# Side-chain swaps in a minibinder against a betaproteobacterial oxidoreductase

The target is an oxidoreductase from Betaproteobacteria.

Target sequence: MPELILNGAVVADTFVRIAEVDDLAQLPVDQDVLAPLSVWQAMPERLIDRAGRRGLLLAPDADPTQAQPFFSRLDVIAVEFPSMVDGRGFSLAYLLRTRLGWRGELRAVGPLLRDQLQMLARVGFDAMSLREGQDLHAALSSLRDFSAPYQGSADEARPLFARASLESSHV

Starting binder: MIVRITYEGLTVIADVEISPAISSSGREKERAHITLTPEGGDEERFRRRLMAFILIIFEFLVKREGIKPEDYEFDYEATVN

The predicted pose of the binder on its target:
């Protein structure tokens, strides 16, 4: 049974990814579906007219403003992280939350490790799908240790760079 | 631009290169290519904290340097000397 971390708990992952509209024919009409932007732009009714929850999967190089027309019809936006060092998804999450007003579930998906959960949560992801083979319960336990009550202060609202020492030069 | 970042006992050099880019939707943008290199220290600790340094440099660029992230595509690379 696939699982993910949602709002600090391990839950079943009920979503199936599709690549193109024709993939819907093989799925129950109440199946929760993640579809790429191309499907949403081409044939949104094929997703909207289904009983299941509807999600949008954004590639790391996507223009998130193109998701905005679908916000009222979406239950989930998922952002793809192709690797552990690919930070493009941070920009997407920041824009979705701060500029575009997405208030729904924001999911990070990819070969992510437990060490990255805290930073993903900080940037606005409330759901994380990790690398296959990861023990999600162990990962969540590690995250809760870092989330001890003293970390729930006003410092959680401060930019992370304000907790660092930075020296910059413009050459 | 070079940014030397010390956070939780690790020091990382972020080398930020700006170049022209075109988004997937055809919009003209800038590309911020950011190379992160640890300044000495434990490679495993660096890899475990890498995402924190990515977020630190991203926040610094947006909030201190004032770039508008909607006008940029960000690309990250981690190296170990």
């Amino acid at each position: 049974m696939p699982e993910l971390i949602l709002n600090g708990a391990v839950v079943a992952d009920t979503f199936v990814r599709i690549a193109e509209v024709d993939d819907l024919a093989q799925l129950p009409v109440d199946q929760d579906v993640l579809a790429p932007l191309s499907v949403w732009q081409a044939m949104p009714e094929r997703l909207i007219d289904r009983a299941g929850r509807r999600g949008l999967l954004l590639a790391p190089d996507a223009d998130p403003t193109q998701a905005q027309p679908f916000f009222s019809r979406l239950d989930v936006i998922a952002v793809e992280f192709p690797s552990m060092v690919d930070g493009r998804g941070f920009s997407l999450a920041y824009l979705l939350r701060t500029r575009l007003g997405w208030r729904g579930e924001l999911r990070a998906v990819g070969p992510l490790l437990r060490d990255q959960l805290q930073m993903l949560a900080r940037v606005g992801f409330d759901a994380m799908s990790l690398r296959e083979g990861q023990d999600l319960h162990a990962a969540l336990s590690s995250l809760r240790d870092f989330s001890a009550p003293y970390q729930g202060s006003a410092d959680e609202a401060r930019p992370l760079f304000a907790r660092a020492s930075l020296e910059s030069s413009h050459v | 631009m070079i940014v030397r970042i010390t956070y939780e006992g690790l020091t990382v050099i972020a080398d930020v290169e700006i170049s022209p880019a075109i988004s997937s939707s055809g919009r003209e943008k800038e590309r911020a290519h950011i190379t992160l290199t640890p300044e000495g220290g434990d490679e495993e600790r660096f890899r475990r904290r890498l995402m924190a340094f990515i977020l630190i440099i991203f926040e610094f660029l947006v909030k201190r340097e004032g770039i508008k992230p909607e006008d940029y595509e960000f690309d990250y690379e981690a190296t170990v000397n």

All structures and binding outcomes here come from computational prediction, not measurement.

## Phe58→Met, Phe74→Tyr, Tyr76→Thr

How does this mutant compare with the starting binder, the first template?

Prediction: Binding weakens, and the template stays. On the binder's helix, Phe58 lies against target Ser91 and Tyr94, whereas Met58 meets target Phe90. On a strand, Tyr74 trades target Ser91 for Gly87, which the shorter Thr76 no longer reaches. Lost aromatic packing may be the cost.

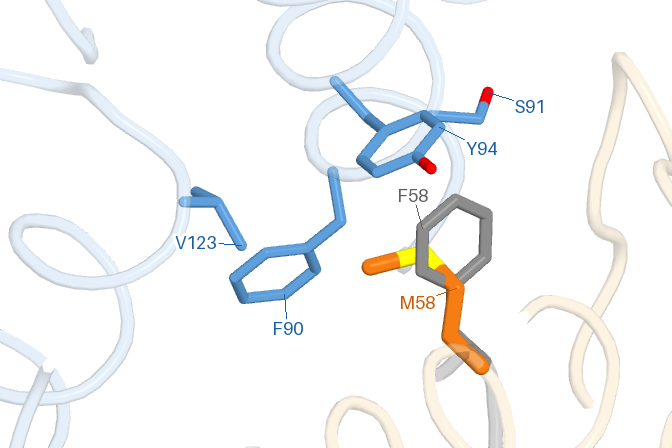
Phe58→Met, with the old side chain gray, the new one orange, and target Phe90, Ser91, Tyr94 and Val123 blue. Throughout, dashed lines are the polar contacts of just the one model drawn; only those that persist from model to model count as bonds in the text.

## Val62→Ile, Glu65→Arg, Asp75→Glu

What comes of two conservative swaps and a charge reversal?

Prediction: The modelled interface is about as good, so the template stands. Binder position 62 still touches target Tyr94, position 65 still grazes target His170, and position 75 still lacks a steady partner.

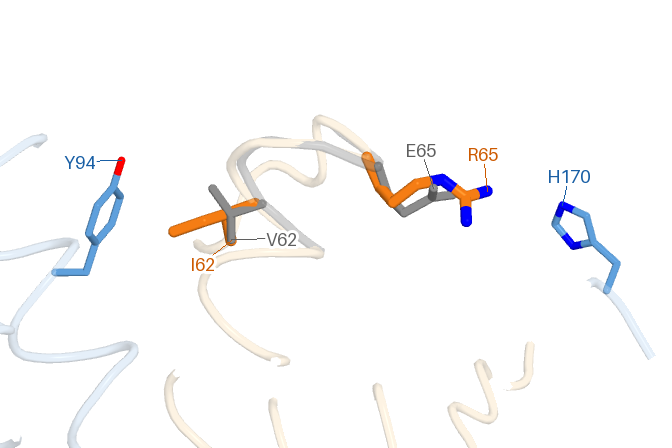
Val62→Ile and Glu65→Arg beside target Tyr94 and His170.

## Phe58→Trp

What does a larger ring do at this helix position?

Prediction: Modelled affinity increases greatly, and this mutant becomes the template. Trp58 keeps phenylalanine's contacts with target Ser91 and Tyr94, reaches target Phe90, and hydrogen-bonds to Ser91. The broad indole and its NH donor probably suit this mix of rings and a hydroxyl, outweighing the loss of hydrogen bonds from binder Ser24 and Ser25.

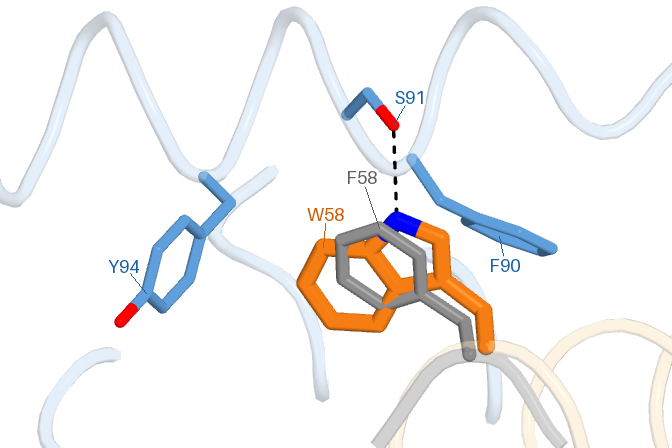
Phe58→Trp with target Phe90, Ser91 and Tyr94.

## Phe60→Tyr

Does an added hydroxyl on the helix matter?

Prediction: Expected affinity hardly moves, and the swap is left out. Tyr60 rests against target Phe161 and Leu166 as phenylalanine does, and adds a hydrogen bond to target Ser168. That bond may only repay the cost of taking the hydroxyl out of water.

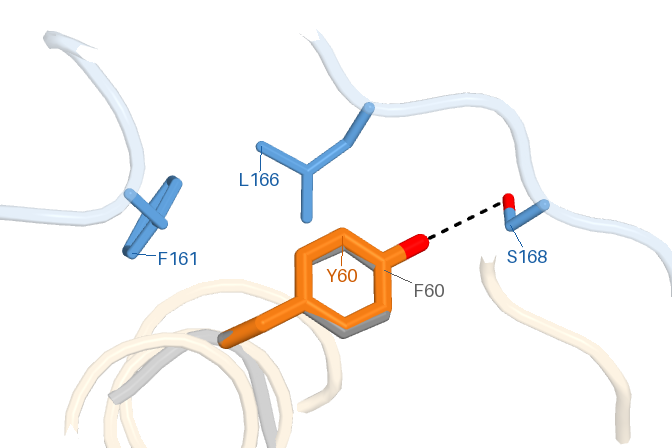
Phe60→Tyr with target Phe161, Leu166 and Ser168.

## Ile2→His, Leu55→Trp, Val62→Ile

How do one strand swap and two helix swaps fare?

Prediction: The modelled interface deteriorates sharply, and the template stays. His2 preserves the backbone bond to target Ser169. Trp55 keeps most of leucine's partners but loses target Arg122, Ile62 leaves target Tyr94, and binder Trp58 loses target Phe90. The bulk at position 55 may displace the helix, though its effect is not isolated.

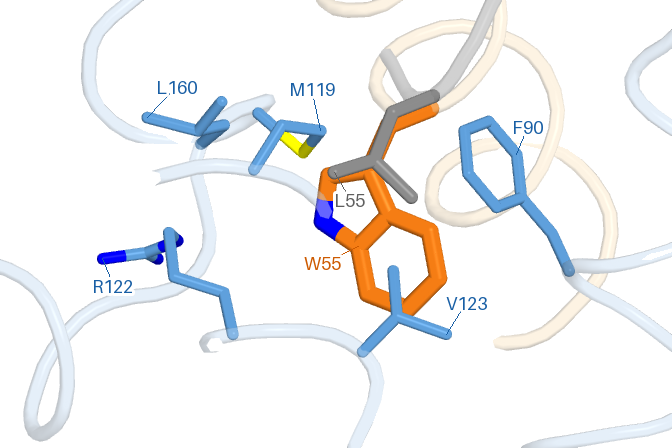
Leu55→Trp among target Phe90, Met119, Arg122, Val123 and Leu160.

## Leu50→Ile, Trp58→Phe, Phe60→Tyr

What follows from these three helix swaps?

Prediction: The mutant is inferior by the score and is dropped. Ile50 retains target Val85 and Tyr60 again bonds to target Ser168, but Phe58 gives up target Phe90 and the hydrogen bond to Ser91. Since Tyr60 alone is neutral, losing tryptophan is the likeliest cause.

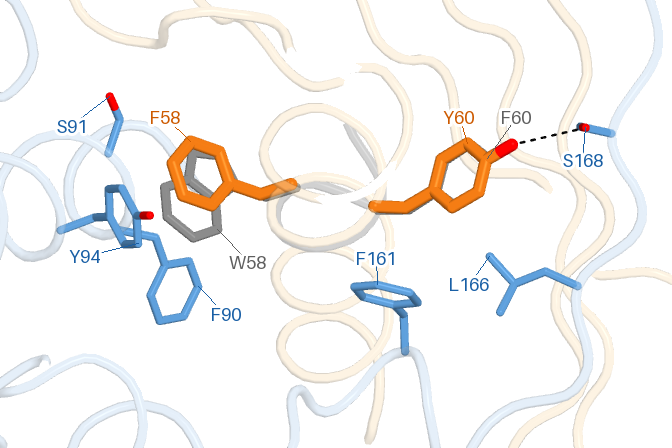
Trp58→Phe and Phe60→Tyr with target Phe90, Ser91, Tyr94, Phe161, Leu166 and Ser168.

## Arg4→Tyr

What if a ring replaces a charge on the binder's first strand?

Prediction: The swap is harmless but brings no gain, and is not kept. Either residue bonds backbone to backbone with target Glu167, which may explain why the side chain matters little.

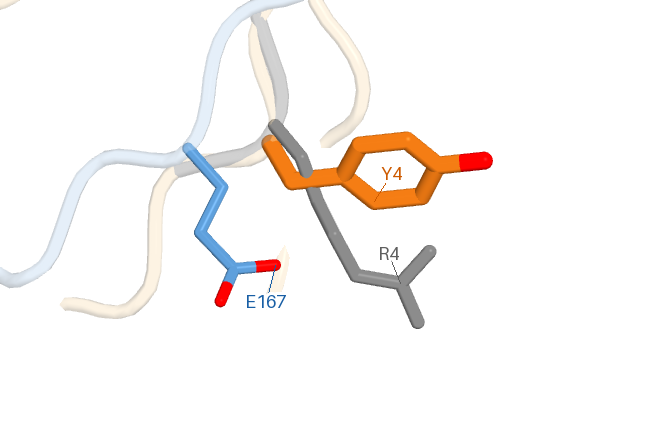
Arg4→Tyr beside target Glu167.

## Ile5→Pro, Ile56→Met, Val62→Leu

How does the binder respond to changing three branched residues?

Prediction: Binding weakens severely, so the template remains. In the template, Ile5 touches target Leu166, Ile56 meets target Leu160, Phe161, Ala164 and Leu166, and Val62 touches target Tyr94. The mutant cannot be placed reliably, leaving its contacts unknown. Proline lacks a backbone NH and may disrupt the binder's first strand.

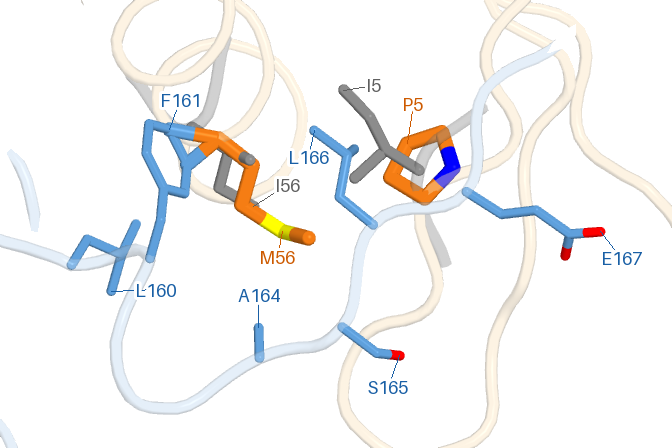
Ile56→Met and Ile5→Pro with target Leu160, Phe161 and Ala164 through Glu167.

## Arg4→Thr, Trp58→Phe, Glu65→Arg

Where does this combination leave the interface?

Prediction: It is far inferior by the score and is set aside. Thr4 keeps the backbone bond to target Glu167, and Arg65 gains hydrogen bonds to target Ser168 and His170. Phe58 again loses target Phe90 and the Ser91 bond. That probably contributes, but the contacts do not clearly explain the size of the drop.

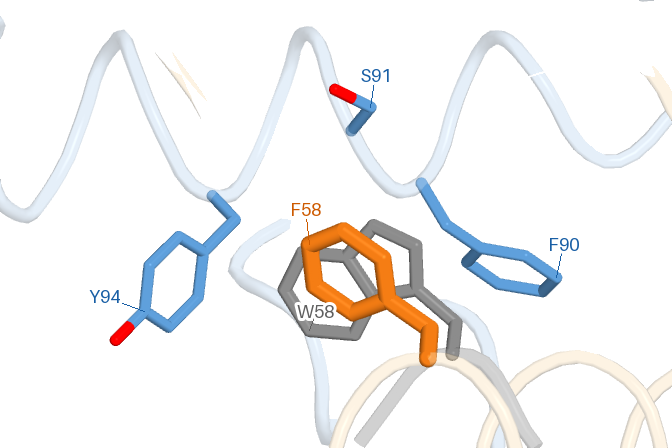
Trp58→Phe with target Phe90, Ser91 and Tyr94.

## Glu65→Lys

What does reversing this charge do by itself?

Prediction: Computed affinity stays level, and the template is unchanged. Glu65, late in the helix, only brushes target His170, and Lys65 finds no lasting partner, suggesting that charge matters little here.

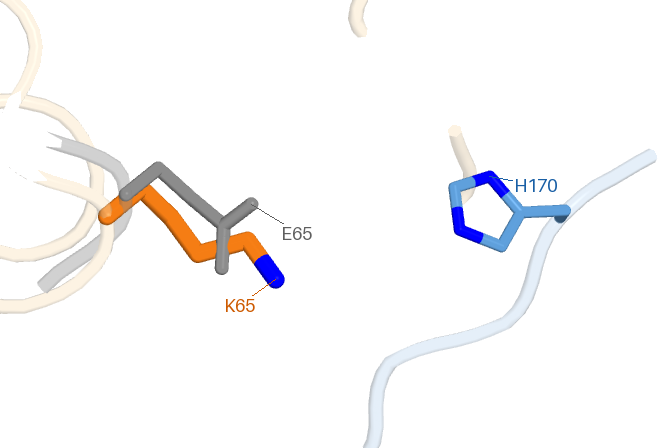
Glu65→Lys near target His170.

## Leu50→Gly, Ile54→Val, Glu65→Met

What happens when two helix residues shrink and another loses its charge?

Prediction: The swaps are about neutral for binding, and none is kept. Gly50 gives up target Val85 and only skims Met84, Val54 retains target Val85 and Phe90, and Met65 has no stable contact. Binder Phe46 now meets target Val85, perhaps compensating for the missing leucine.

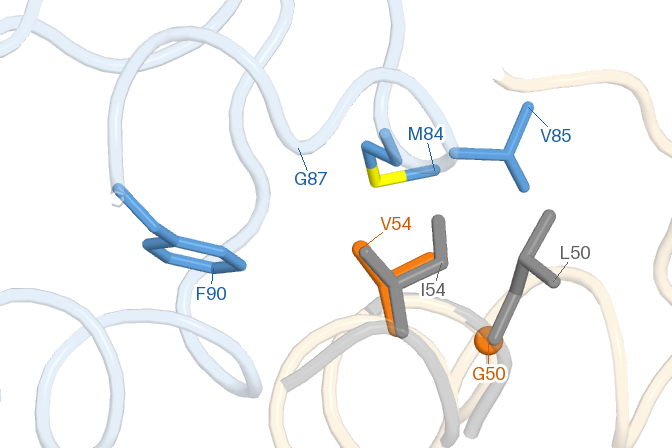
Ile54→Val and Leu50→Gly with target Met84, Val85, Gly87 and Phe90.

## Ile54→Val, Glu59→Arg, Glu70→Ala

How does the same valine fare when two glutamates are also replaced?

Prediction: Expected affinity decreases steeply, and the template holds. No dependable bound arrangement emerges. In the template, helix residue Glu59 hydrogen-bonds to the backbone of target Leu160 and Phe161, and loop residue Glu70 forms a salt bridge with target Arg99. Neither arginine nor alanine can replace a carboxylate in those roles. With Val54 tolerated in the previous mutant, suspicion falls on one or both glutamate swaps.

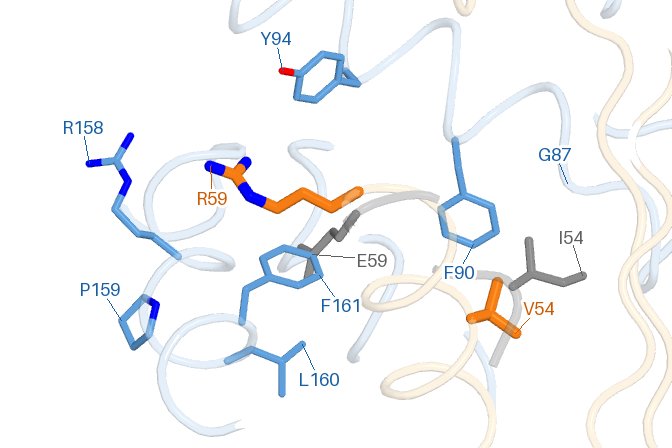
Glu59→Arg and Ile54→Val with target Gly87, Phe90, Tyr94 and Arg158 through Phe161.

## Arg45→Glu, Lys63→Phe, Arg64→Glu

What is the effect of replacing three positive charges on the helix?

Prediction: The modelled interface improves, and all three swaps enter the template. Lys63 touches only target Phe161, whereas Phe63 also reaches target Tyr94 and Pro159. Glu64 keeps arginine's contact with target Phe161, and position 45 remains without a partner. A ring nestling among target rings plausibly explains the gain, although the charge changes could contribute.

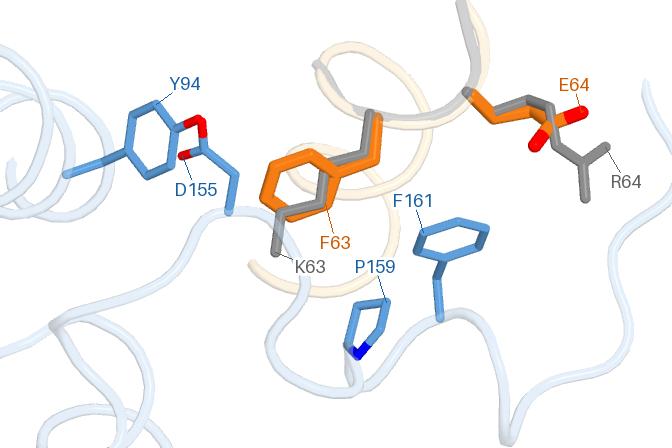
Lys63→Phe and Arg64→Glu with target Tyr94, Asp155, Pro159 and Phe161.

## Ile54→Gln, Phe60→Tyr, Glu73→Leu

What do two more polar helix residues and a strand leucine bring?

Prediction: Together they strengthen modelled binding and are carried into the template. Gln54 exchanges isoleucine's packing against target Val85 and Phe90 for hydrogen bonds to the backbone of Val85 and Gly87. Tyr60 bonds to target Ser168, while position 73 still makes no steady contact. Tyr60 alone is neutral on the earlier template, so the fit of glutamine's amide to the target loop may be what helps, but no mutant isolates it.

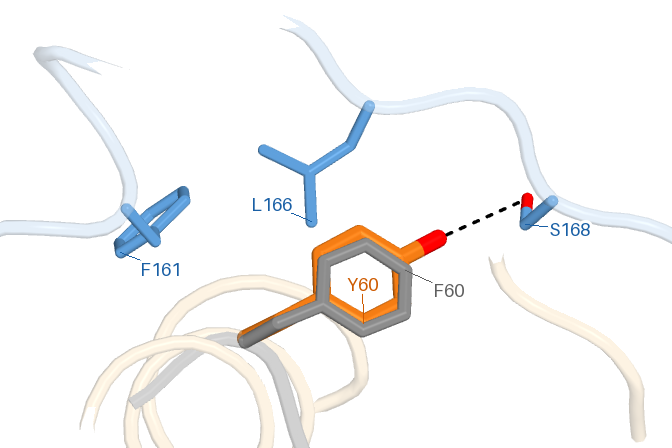
Phe60→Tyr beside target Phe161, Leu166 and Ser168.

## Val3→Tyr, Ile5→Trp, Asp75→Tyr

How do three aromatic residues on the strands perform?

Prediction: They are very harmful to computed binding, and the template stays. Both Tyr3 and Trp5 keep target Leu166; Tyr3 trades target Ser168 for Ser169, and Trp5 adds target Phe161, Ala164 and Ser165. Tyr75 bonds to target Arg88, which aspartate only grazes. Binder Ser24 and Ser25, however, lose target Asp63. The added contacts do not explain the decline, though bulky rings might strain the strand pairing.

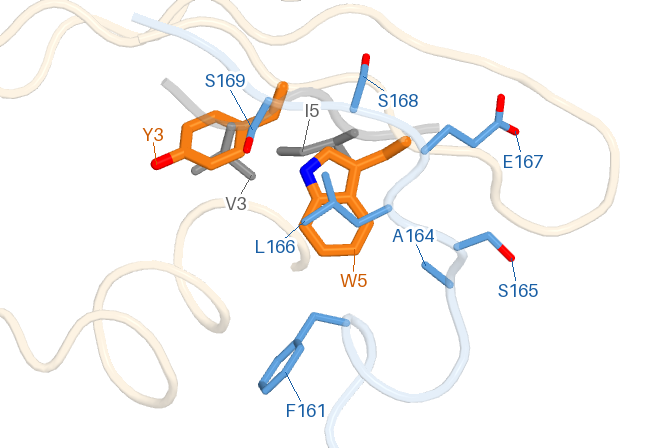
Ile5→Trp and Val3→Tyr with target Phe161 and Ala164 through Ser169.

## What does this target want from a binder?

The best design carries Arg45→Glu, Ile54→Gln, Phe58→Trp, Phe60→Tyr, Lys63→Phe, Arg64→Glu and Glu73→Leu, and is predicted to bind far better than the start.

Final binder: MIVRITYEGLTVIADVEISPAISSSGREKERAHITLTPEGGDEEEFRRRLMAFQLIIWEYLVFEEGIKPEDYLFDYEATVN

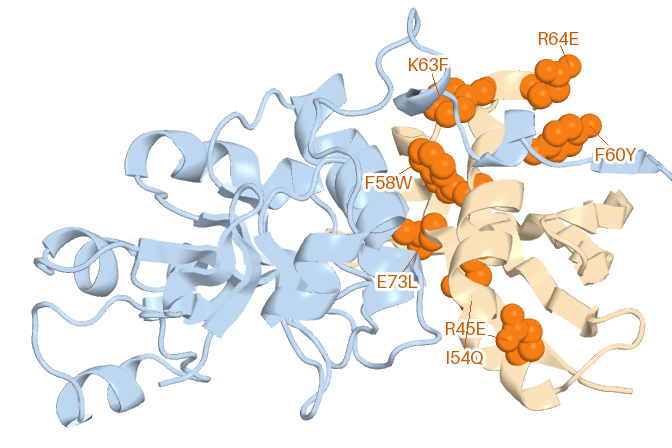
The whole final complex, with the target pale blue, the binder pale orange and side chains that differ from the start as orange spheres.

The predictions favor a binder strand paired with target Ser165 through Ser169, plus a helix covering the hydrophobic surface around target Phe90, Tyr94, Leu160 and Phe161. The clearest preference is tryptophan at binder position 58, combining a broad ring with a hydrogen bond to target Ser91.

Combined swaps give less certain support for phenylalanine at binder position 63, glutamine at 54, glutamates at 59 and 70, and moderately sized aliphatic residues at 3, 5, 55 and 56. Position 60 accepts phenylalanine or tyrosine, and positions 4, 50 and 65 tolerate some variety.

The predictions disfavor mutants that shrink position 58, put large rings at 3, 5 or 55, place proline in the pairing strand, or remove both of those glutamates. Extra contacts alone do not ensure higher predicted affinity.